User: Which surface of this Streptomyces rimosus alpha/beta fold hydrolase does the nanobody cover?

Target: MTAAHDIEDIRVVAPDGVEIAVRDHGGNGPALLLLHGAGRNLVDWELVGPLLAEGHRVVAMDLRGHGKSGGGDEPWTFEGAVADVGAVLEELGIAGAVVVGHSLGGMVAACCLEGLDGTLGAVNLDGHGMGRAEQYVGLDRGYVERRLGEVW

Starting nanobody: QVQLQESGGGLVQAGGSLRLSCAVSGSLLAIVIADWYRQAPGKQRELVASLDFLNRTNYADSVKGRFTITRDNAKNTVYLQMNSLKPEDTAVYYCHAQVFLGGSDFEPYDYWGQGTQVTVSS

Predicted starting complex, target first:
């Protein structure tokens, strides 16, 4: 039965005390952690997240200083963002995940691959081209699944 | 709006040291890449040192082992430590950065400083 997955909003406390907003799309299978871009939030994943959850364990989060996460009054660092990802995976009991990021989130994903145990791969969804072209506001399952195949 | 301001240049004897600073000010989210370039009279501007968001460094062959790029994220300041200076290091040194401003940025923006003169006398 292909039922809609239960979506759960939770908060995870990072090691430095910053609260990170998380949207758990559920699902079974290889885990994906979804990271939005600069100035964005986890709502960017609302269309594709449930679709990916049909074959994956899918979690999205607001980067610190974004959306409903705390930390907006502190200097932003990639190290802090990586620690937040680690805290989210640990809280949810996810031993390993592919980190999938858009724009800034893709850079955080690359940092996770370099410095966070349990990062099985990193996908950067920067297929909007180079330069300052119009912002990409939609993501689809086919695109994301193709990019995941390229990581392996 | 982001501004880059270099300081620390000047006149120094061969074999001496200087530390250049580049203060990055304005409304920004994150520095993705920080670079130092230089341009000697009659020559093209060349990359001297680069530091990216993964803390990977890259140096021009002519300065390897003598120059070190670092940054202080809390102060949004980038440094170039220049040791064992030679007359051929004489140039205007420029700071360059790629930054996210914090809006819905799909690409970082490029900013340049106005340059600081370094003169190494023999």
């Amino acid at each position: 039965m292909t039922a809609a997955h239960d979506i759960e909003d939770i908060r995870v406390v990072a090691p430095d005390g910053v609260e990170i907003a998380v949207r758990d799309h559920g699902g079974n299978g290889p885990a994906l952690l979804l990271l939005h871009g600069a100035g964005r939030n986890l709502v960017d994943w609302e269309l594709v997240g449930p679709l990916l959850a049909e074959g994956h364990r899918v979690v999205a989060m607001d980067l610190r200083g974004h959306g409903k996460s705390g930390g907006g009054d502190e200097p932003w660092t990639f190290e802090g963002a990586v620690a937040d990802v680690g805290a989210v995976l640990e809280e949810l009991g996810i031993a390993g995940a592919v980190v999938v990021g858009h724009s800034l989130g893709g850079m955080v994903a690359a940092c996770c691959l370099e410095g966070l145990d349990g990062t099985l791969g990193a996908v950067n969804l920067d297929g909007h081209g180079m330069g300052r072209a119009e912002q990409y506001v939609g993501l689809d399952r086919g695109y994301v699944e193709r990019r995941l195949g390229e990581v392996w | 709006q982001v501004q880059l301001q270099e300081s620390g240049g000047g006149l120094v004897q061969a074999g001496g040291s200087l530390r250049l600073s580049c203060a990055v000010s304005g409304s920004l989210l994150a520095i993705v890449i920080a670079d130092w370039y230089r341009q000697a009279p009659g020559k093209q501007r060349e990359l001297v040192a680069s530091l990216d968001f993964l803390n990977r460094t890259n140096y021009a062959d002519s300065v390897k082992g003598r120059f070190t790029i670092t940054r202080d994220n809390a102060k949004n300041t980038v440094y170039l430590q220049m040791n064992s200076l030679k007359p051929e290091d004489t140039a205007v040194y420029y700071c360059h950065a790629q930054v996210f401003l914090g809006g819905s940025d799909f690409e970082p923006y490029d900013y340049w400083g106005q340059g600081t003169q370094v003169t190494v006398s023999s």

Model: It covers a hydrophobic patch including target Trp76, Phe78, Leu104 and Met107, plus loops around Ala38 and Ser103. Numbering is sequential along each chain, with no antibody scheme. All structures and outcomes here are computed predictions, untested by experiment.

User: In CDR1, binder Ala30 rests against target Trp76. Does A30F compromise recognition?

Model: Yes, predicted recognition suffers badly, with no reliable binding pose. The ring probably lacks room.

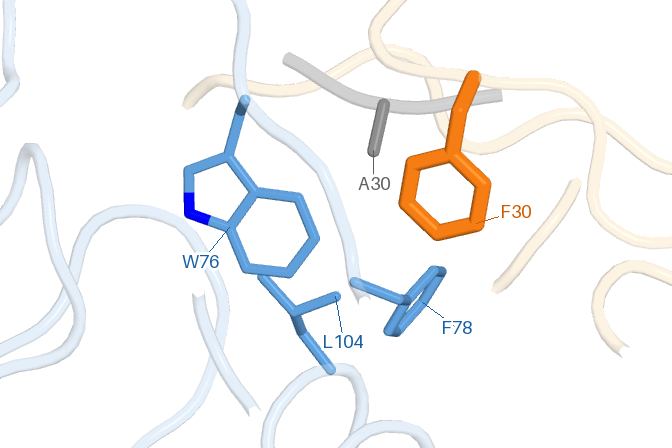
A30F near target Trp76 and Phe78, with the old side chain gray, the new orange and target residues blue. Throughout, dashed lines are the polar contacts of just the one model drawn; some don't hold up in repeat predictions, and the text doesn't count them.

User: In CDR3, Gly102 grazes target Gly39. What would you anticipate from G102L?

Model: A predicted improvement, making this candidate the template. Leu102 forms backbone hydrogen bonds with target Gly39 and His66 and nestles against His66 and Trp76, probably anchoring the loop. Binder Leu28 also gains contacts while Leu29 loses some.

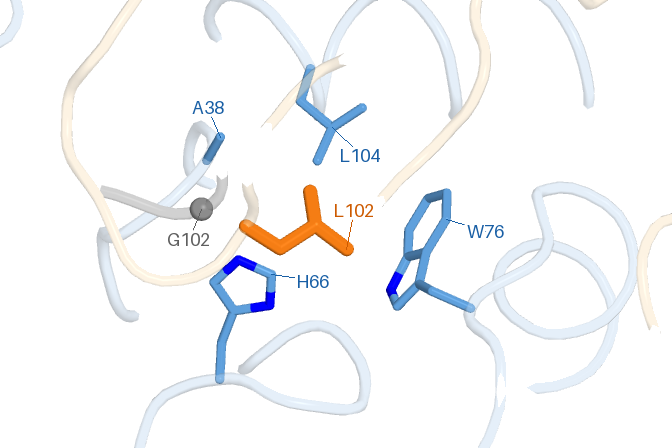
G102L near target His66 and Trp76.

User: Besides that anchor, Leu29 brushes target Trp76, and Asp105 brushes Ala38 and Gly39. What does L29Y+L102T+D105Y do to affinity?

Model: It sharply reduces predicted affinity, leaving no dependable pose. Losing the anchoring leucine could contribute, but no substitution is isolated.

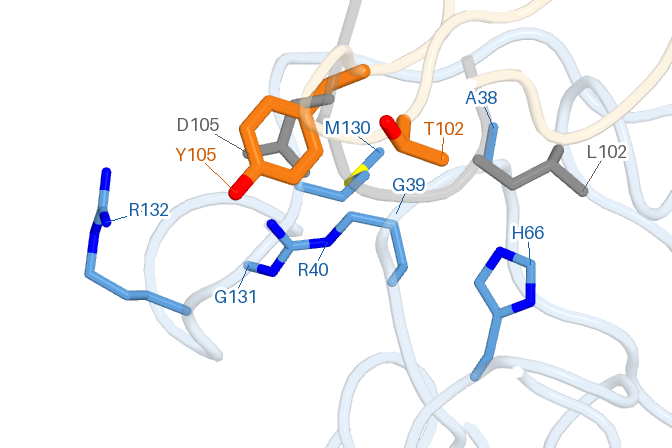
D105Y and L102T near target Gly39, His66 and Gly131.

User: In CDR2, Phe53 contacts target Phe78, Met107 and Cys111. Does F53Y+L102P+D105G reduce affinity?

Model: Yes, modelled affinity decreases. Tyr53 keeps those contacts, but Pro102 loses its hold on the target, perhaps because proline restricts the backbone and cannot donate a hydrogen bond.

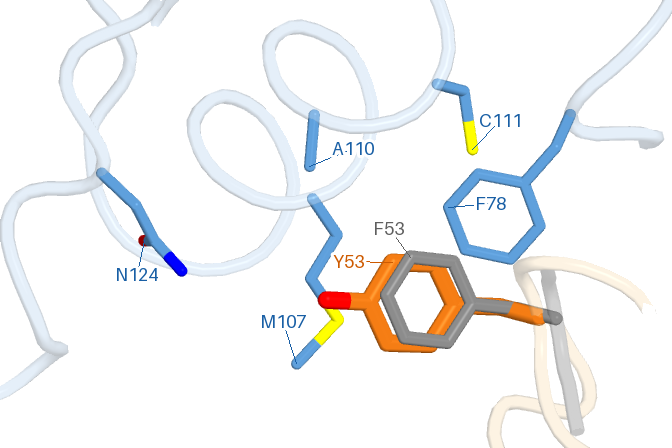
F53Y near target Phe78, Met107 and Cys111.

User: Phe100 lies against target Ala38, Leu104 and Met107. Does A30R+F53Y+F100Y cost us anything?

Model: Yes, much predicted binding is lost, and no convincing pose emerges. A long, charged arginine in Ala30's place is one suspect.

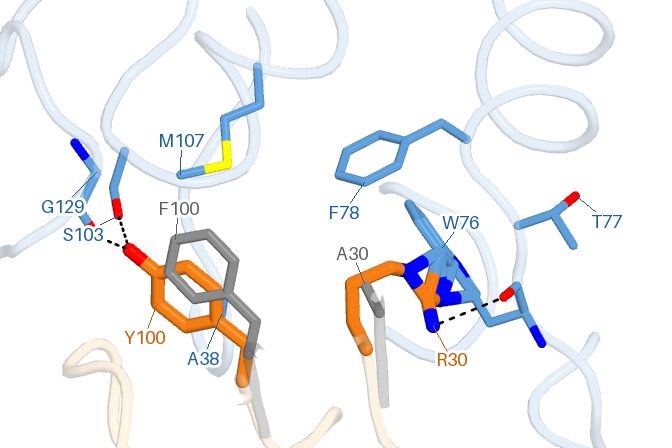
F100Y and A30R near target Trp76 and Met107.

User: Should L29F+F53Y, changing the light touch on target Trp76 and the ring against Phe78, be considered a gain-of-binding variant?

Model: No, it is predicted to be neutral. Phe29 still only skims the target, and Tyr53 keeps the same partners, so its hydroxyl seems tolerated.

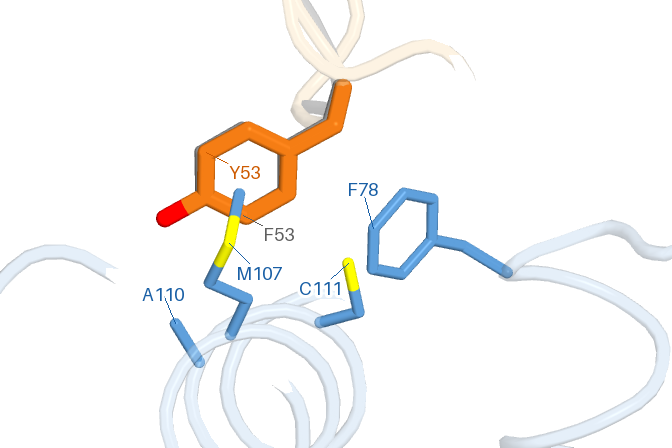
F53Y near target Phe78, Ala110 and Cys111.

User: Does L29F alone compromise recognition?

Model: No, computed recognition is about the same. Contact with target Trp76 stays marginal, probably giving the ring little to add.

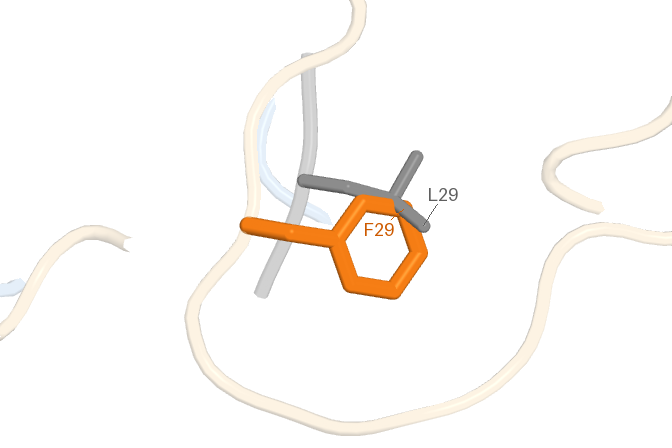
L29F, with no target residue close enough to draw.

User: Leu101 has no stable target contact, unlike its neighbor Phe100. What would you expect from F100N+L101F?

Model: A predicted decline. Asn100 only grazes target Met107, and Phe101 only grazes Ala38. The new ring apparently cannot replace the hydrophobic packing lost at binder position 100.

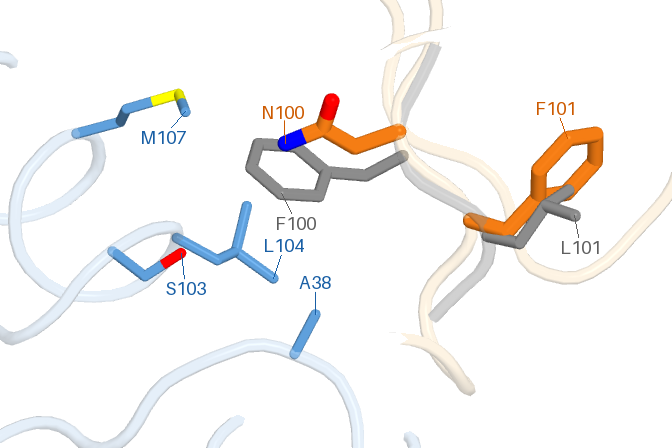
F100N+L101F near target Ala38, Leu104 and Met107.

User: Val32, like Phe53, contacts target Met107, while Glu107 meets target Gly129. What does V32I+F53M+E107D do to affinity?

Model: It leaves predicted affinity about level. Ile32 and Met53 both meet target Met107, and Met53 keeps Phe78 but loses Cys111. Binder Asp107 hardly reaches the target. The helical patch seems to accept different hydrophobic shapes.

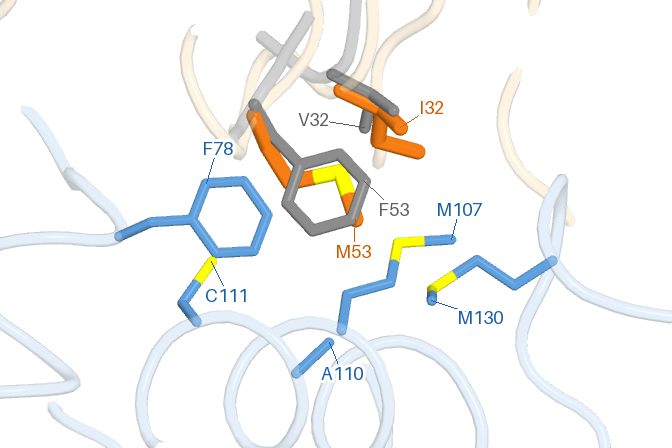
F53M and V32I near target Phe78 and Met107.

User: Ser104 skims target Gly39, and Phe106 has no lasting contact in the template. Is S104G+F106D a gain-of-binding variant?

Model: Yes, it gains predicted binding and becomes the template. Asp106 fits against target Gly37 and Ala38 and hydrogen-bonds with the Ala38 backbone, His102 and Ser103. A small carboxylate plausibly suits this polar site, though Gly104 may help the loop bend.

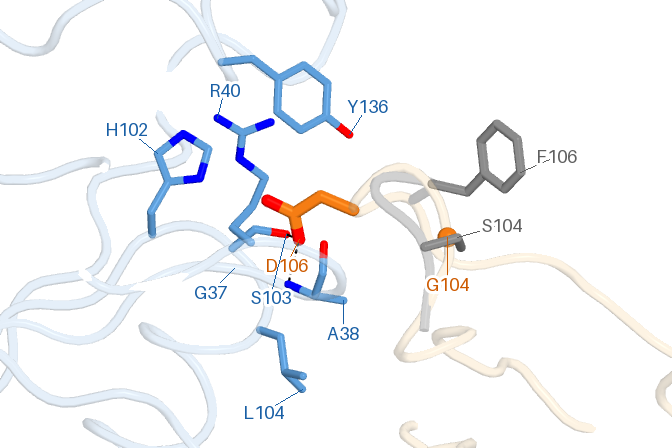
S104G+F106D near target Ala38, His102 and Ser103, with the old binder laid onto the new pose.

User: Ala30 and Leu102 both lean on target Trp76. Does A30G+L102S compromise recognition?

Model: Yes, severely, in the prediction. Gly30 scarcely reaches Trp76, Ser102 disengages, and binder Asp106 loses a backbone hydrogen bond. Trimming both side chains probably removes important packing.

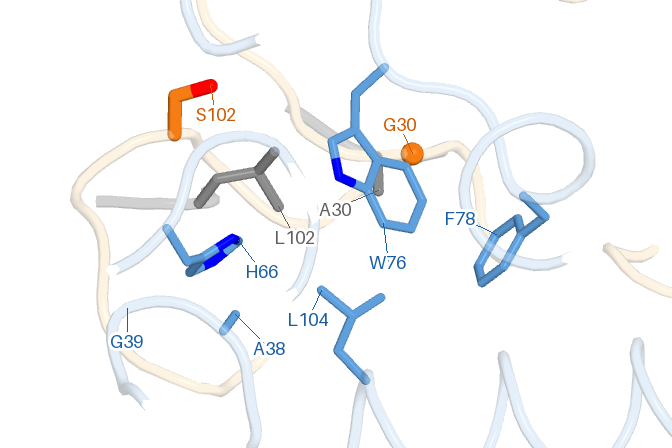
A30G+L102S near target His66 and Trp76.

User: Neither Ile33 nor Asn55 consistently touches the target. What would you anticipate from I33T+N55G?

Model: Essentially no predicted change, although binder Asp106 loses a backbone hydrogen bond. Neither new residue engages the target, which probably explains the tolerance.

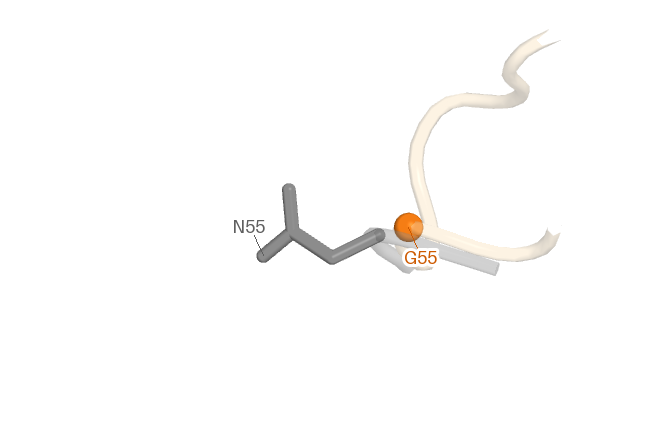
N55G, with no target residue close enough to draw.

User: Ala34 makes no regular contact, Ala30 meets target Trp76, and Asp106 occupies the polar site. What does A30V+A34V+D106S do to affinity?

Model: It greatly reduces computed affinity. Val30 contacts target Trp76, Phe78 and Leu104, but Ser106 makes only a backbone hydrogen bond to Ser103, and binder Leu102 loses its bond to His66. Lost polar bonding, crowding by valine, or both could be responsible.

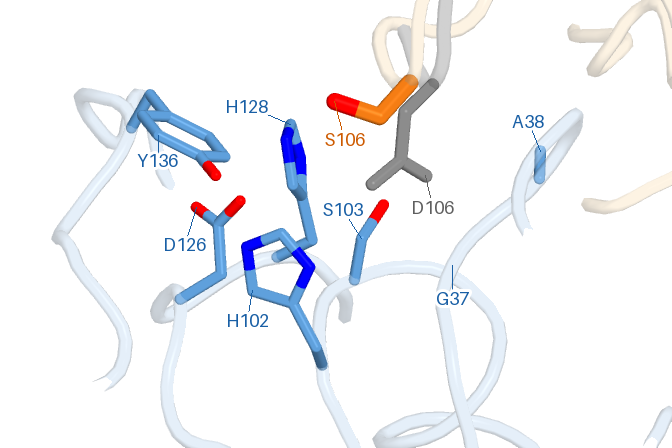
D106S near target Ala38, His102 and Ser103.

User: Asp105, beside the bonded Asp106, now brushes target Ala38 and Arg132. Does N55G+D105G+D106G reduce affinity?

Model: Yes, affinity is expected to fall. Gly105 gains a backbone hydrogen bond with target Gly131, but Gly106 makes only glancing contacts. The gain apparently cannot offset losing Asp106's network.

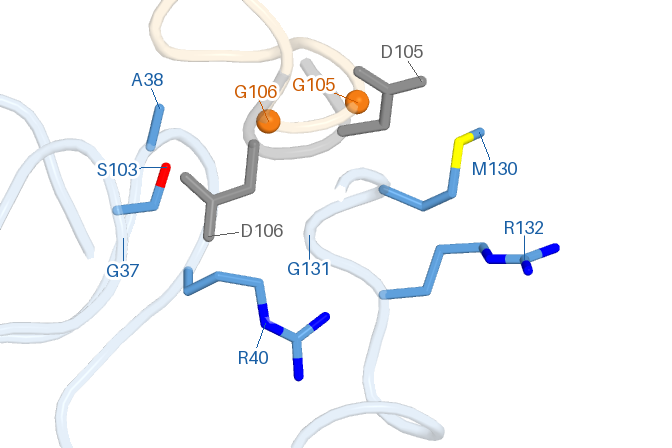
D106G and D105G near target Ala38, Ser103 and Gly131.

User: Leu28 sits against target Gly72, and Leu29 still skims Trp76. Does L28P+L29F+A34V cost us anything?

Model: No, this candidate gains predicted binding and becomes the template. Pro28 and Phe29 touch the target only lightly and Val34 makes no stable contact, so their contacts don't explain the gain.

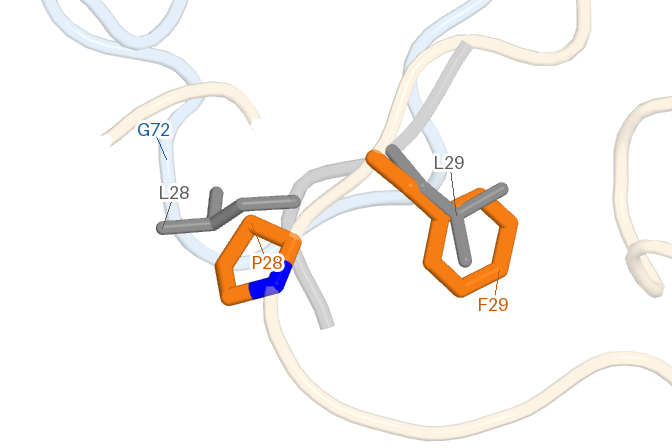
L28P and L29F near target Gly72.

User: Leu54 covers target Ala110 and Cys111, Val32 meets Met107, and Asp106 retains its network. Should V32G+L54V+D106R count as a gain-of-binding variant?

Model: No, modelled binding drops steeply, with no trustworthy pose. Arginine may not fit the aspartate's site, and the smaller residues may weaken hydrophobic packing.

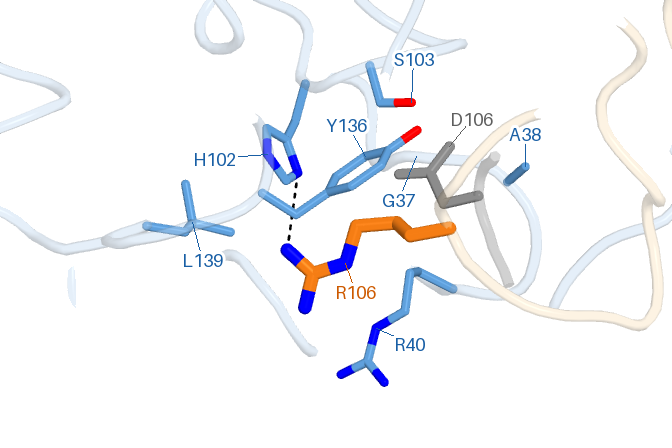
D106R near target Arg40, His102 and Ser103.

User: Leu101 and Gly104 both graze target Ala38 and Gly39. Does L101I+G104Y+D106V compromise recognition?

Model: Yes, predicted recognition is far poorer. Ile101 and Tyr104 remain peripheral. Val106 contacts target Arg40 and bonds to Ser103 through its backbone, but its side chain cannot hydrogen-bond, a likely contributor.

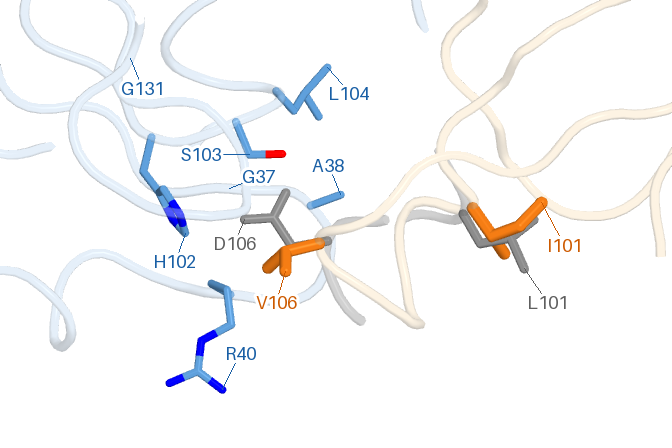
D106V and L101I near target Ala38, Arg40 and Ser103.

User: Gly103 brushes target Gly39, and Asp105 now shares a backbone hydrogen bond with target Gly131. Does G103T+D105N reduce affinity?

Model: No, predicted affinity seems steady, and the template stays. Thr103 still brushes Gly39, while Asn105 loses the Gly131 bond, suggesting that bond is dispensable.

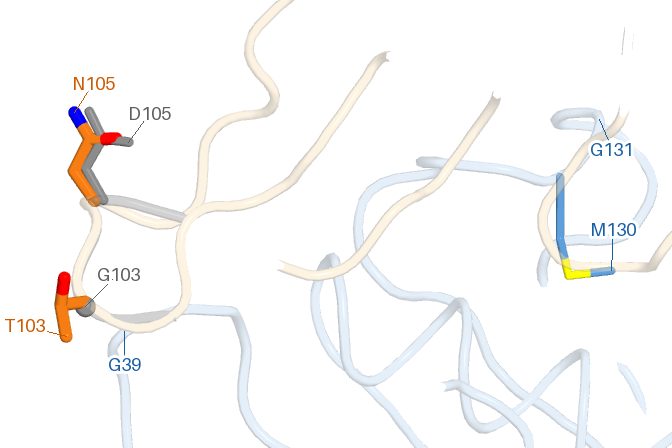
G103T+D105N near target Gly39 and Gly131.

User: Which design comes out best?

Model: The one carrying L28P+L29F+A34V+G102L+S104G+F106D, predicted to bind far better than the start, with a confidently modelled interface.

Its sequence: QVQLQESGGGLVQAGGSLRLSCAVSGSPFAIVIVDWYRQAPGKQRELVASLDFLNRTNYADSVKGRFTITRDNAKNTVYLQMNSLKPEDTAVYYCHAQVFLLGGDDEPYDYWGQGTQVTVSS

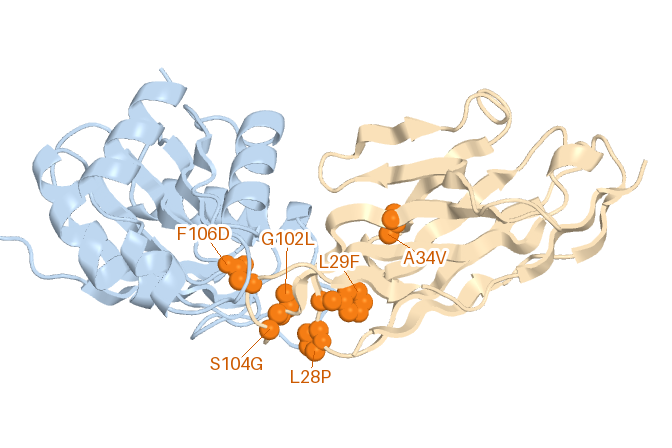
The final complex, with the target pale blue, the binder pale orange and side chains that differ from the start as orange spheres.

User: What does this target want from a binder?

Model: The predictions favor two CDR3 anchors: leucine at 102 against target His66 and Trp76, and aspartate at 106 bonding with target Ala38, His102 and Ser103. They also favor hydrophobic cover of the target's helices by binder Val32, Phe53, Leu54 and Phe100, with some latitude at 32 and 53, and a small alanine at 30 against target Trp76. Binder Pro28, Phe29, Val34 and Gly104 belong to favored combinations, without proven individual benefit.

The predictions argue against a bulky ring at binder position 30. Candidates replacing Phe100, Leu102 or Asp106 also all fare worse, though always alongside other substitutions, so avoid giving up hydrophobic packing at 100 and 102 or the carboxylate at 106.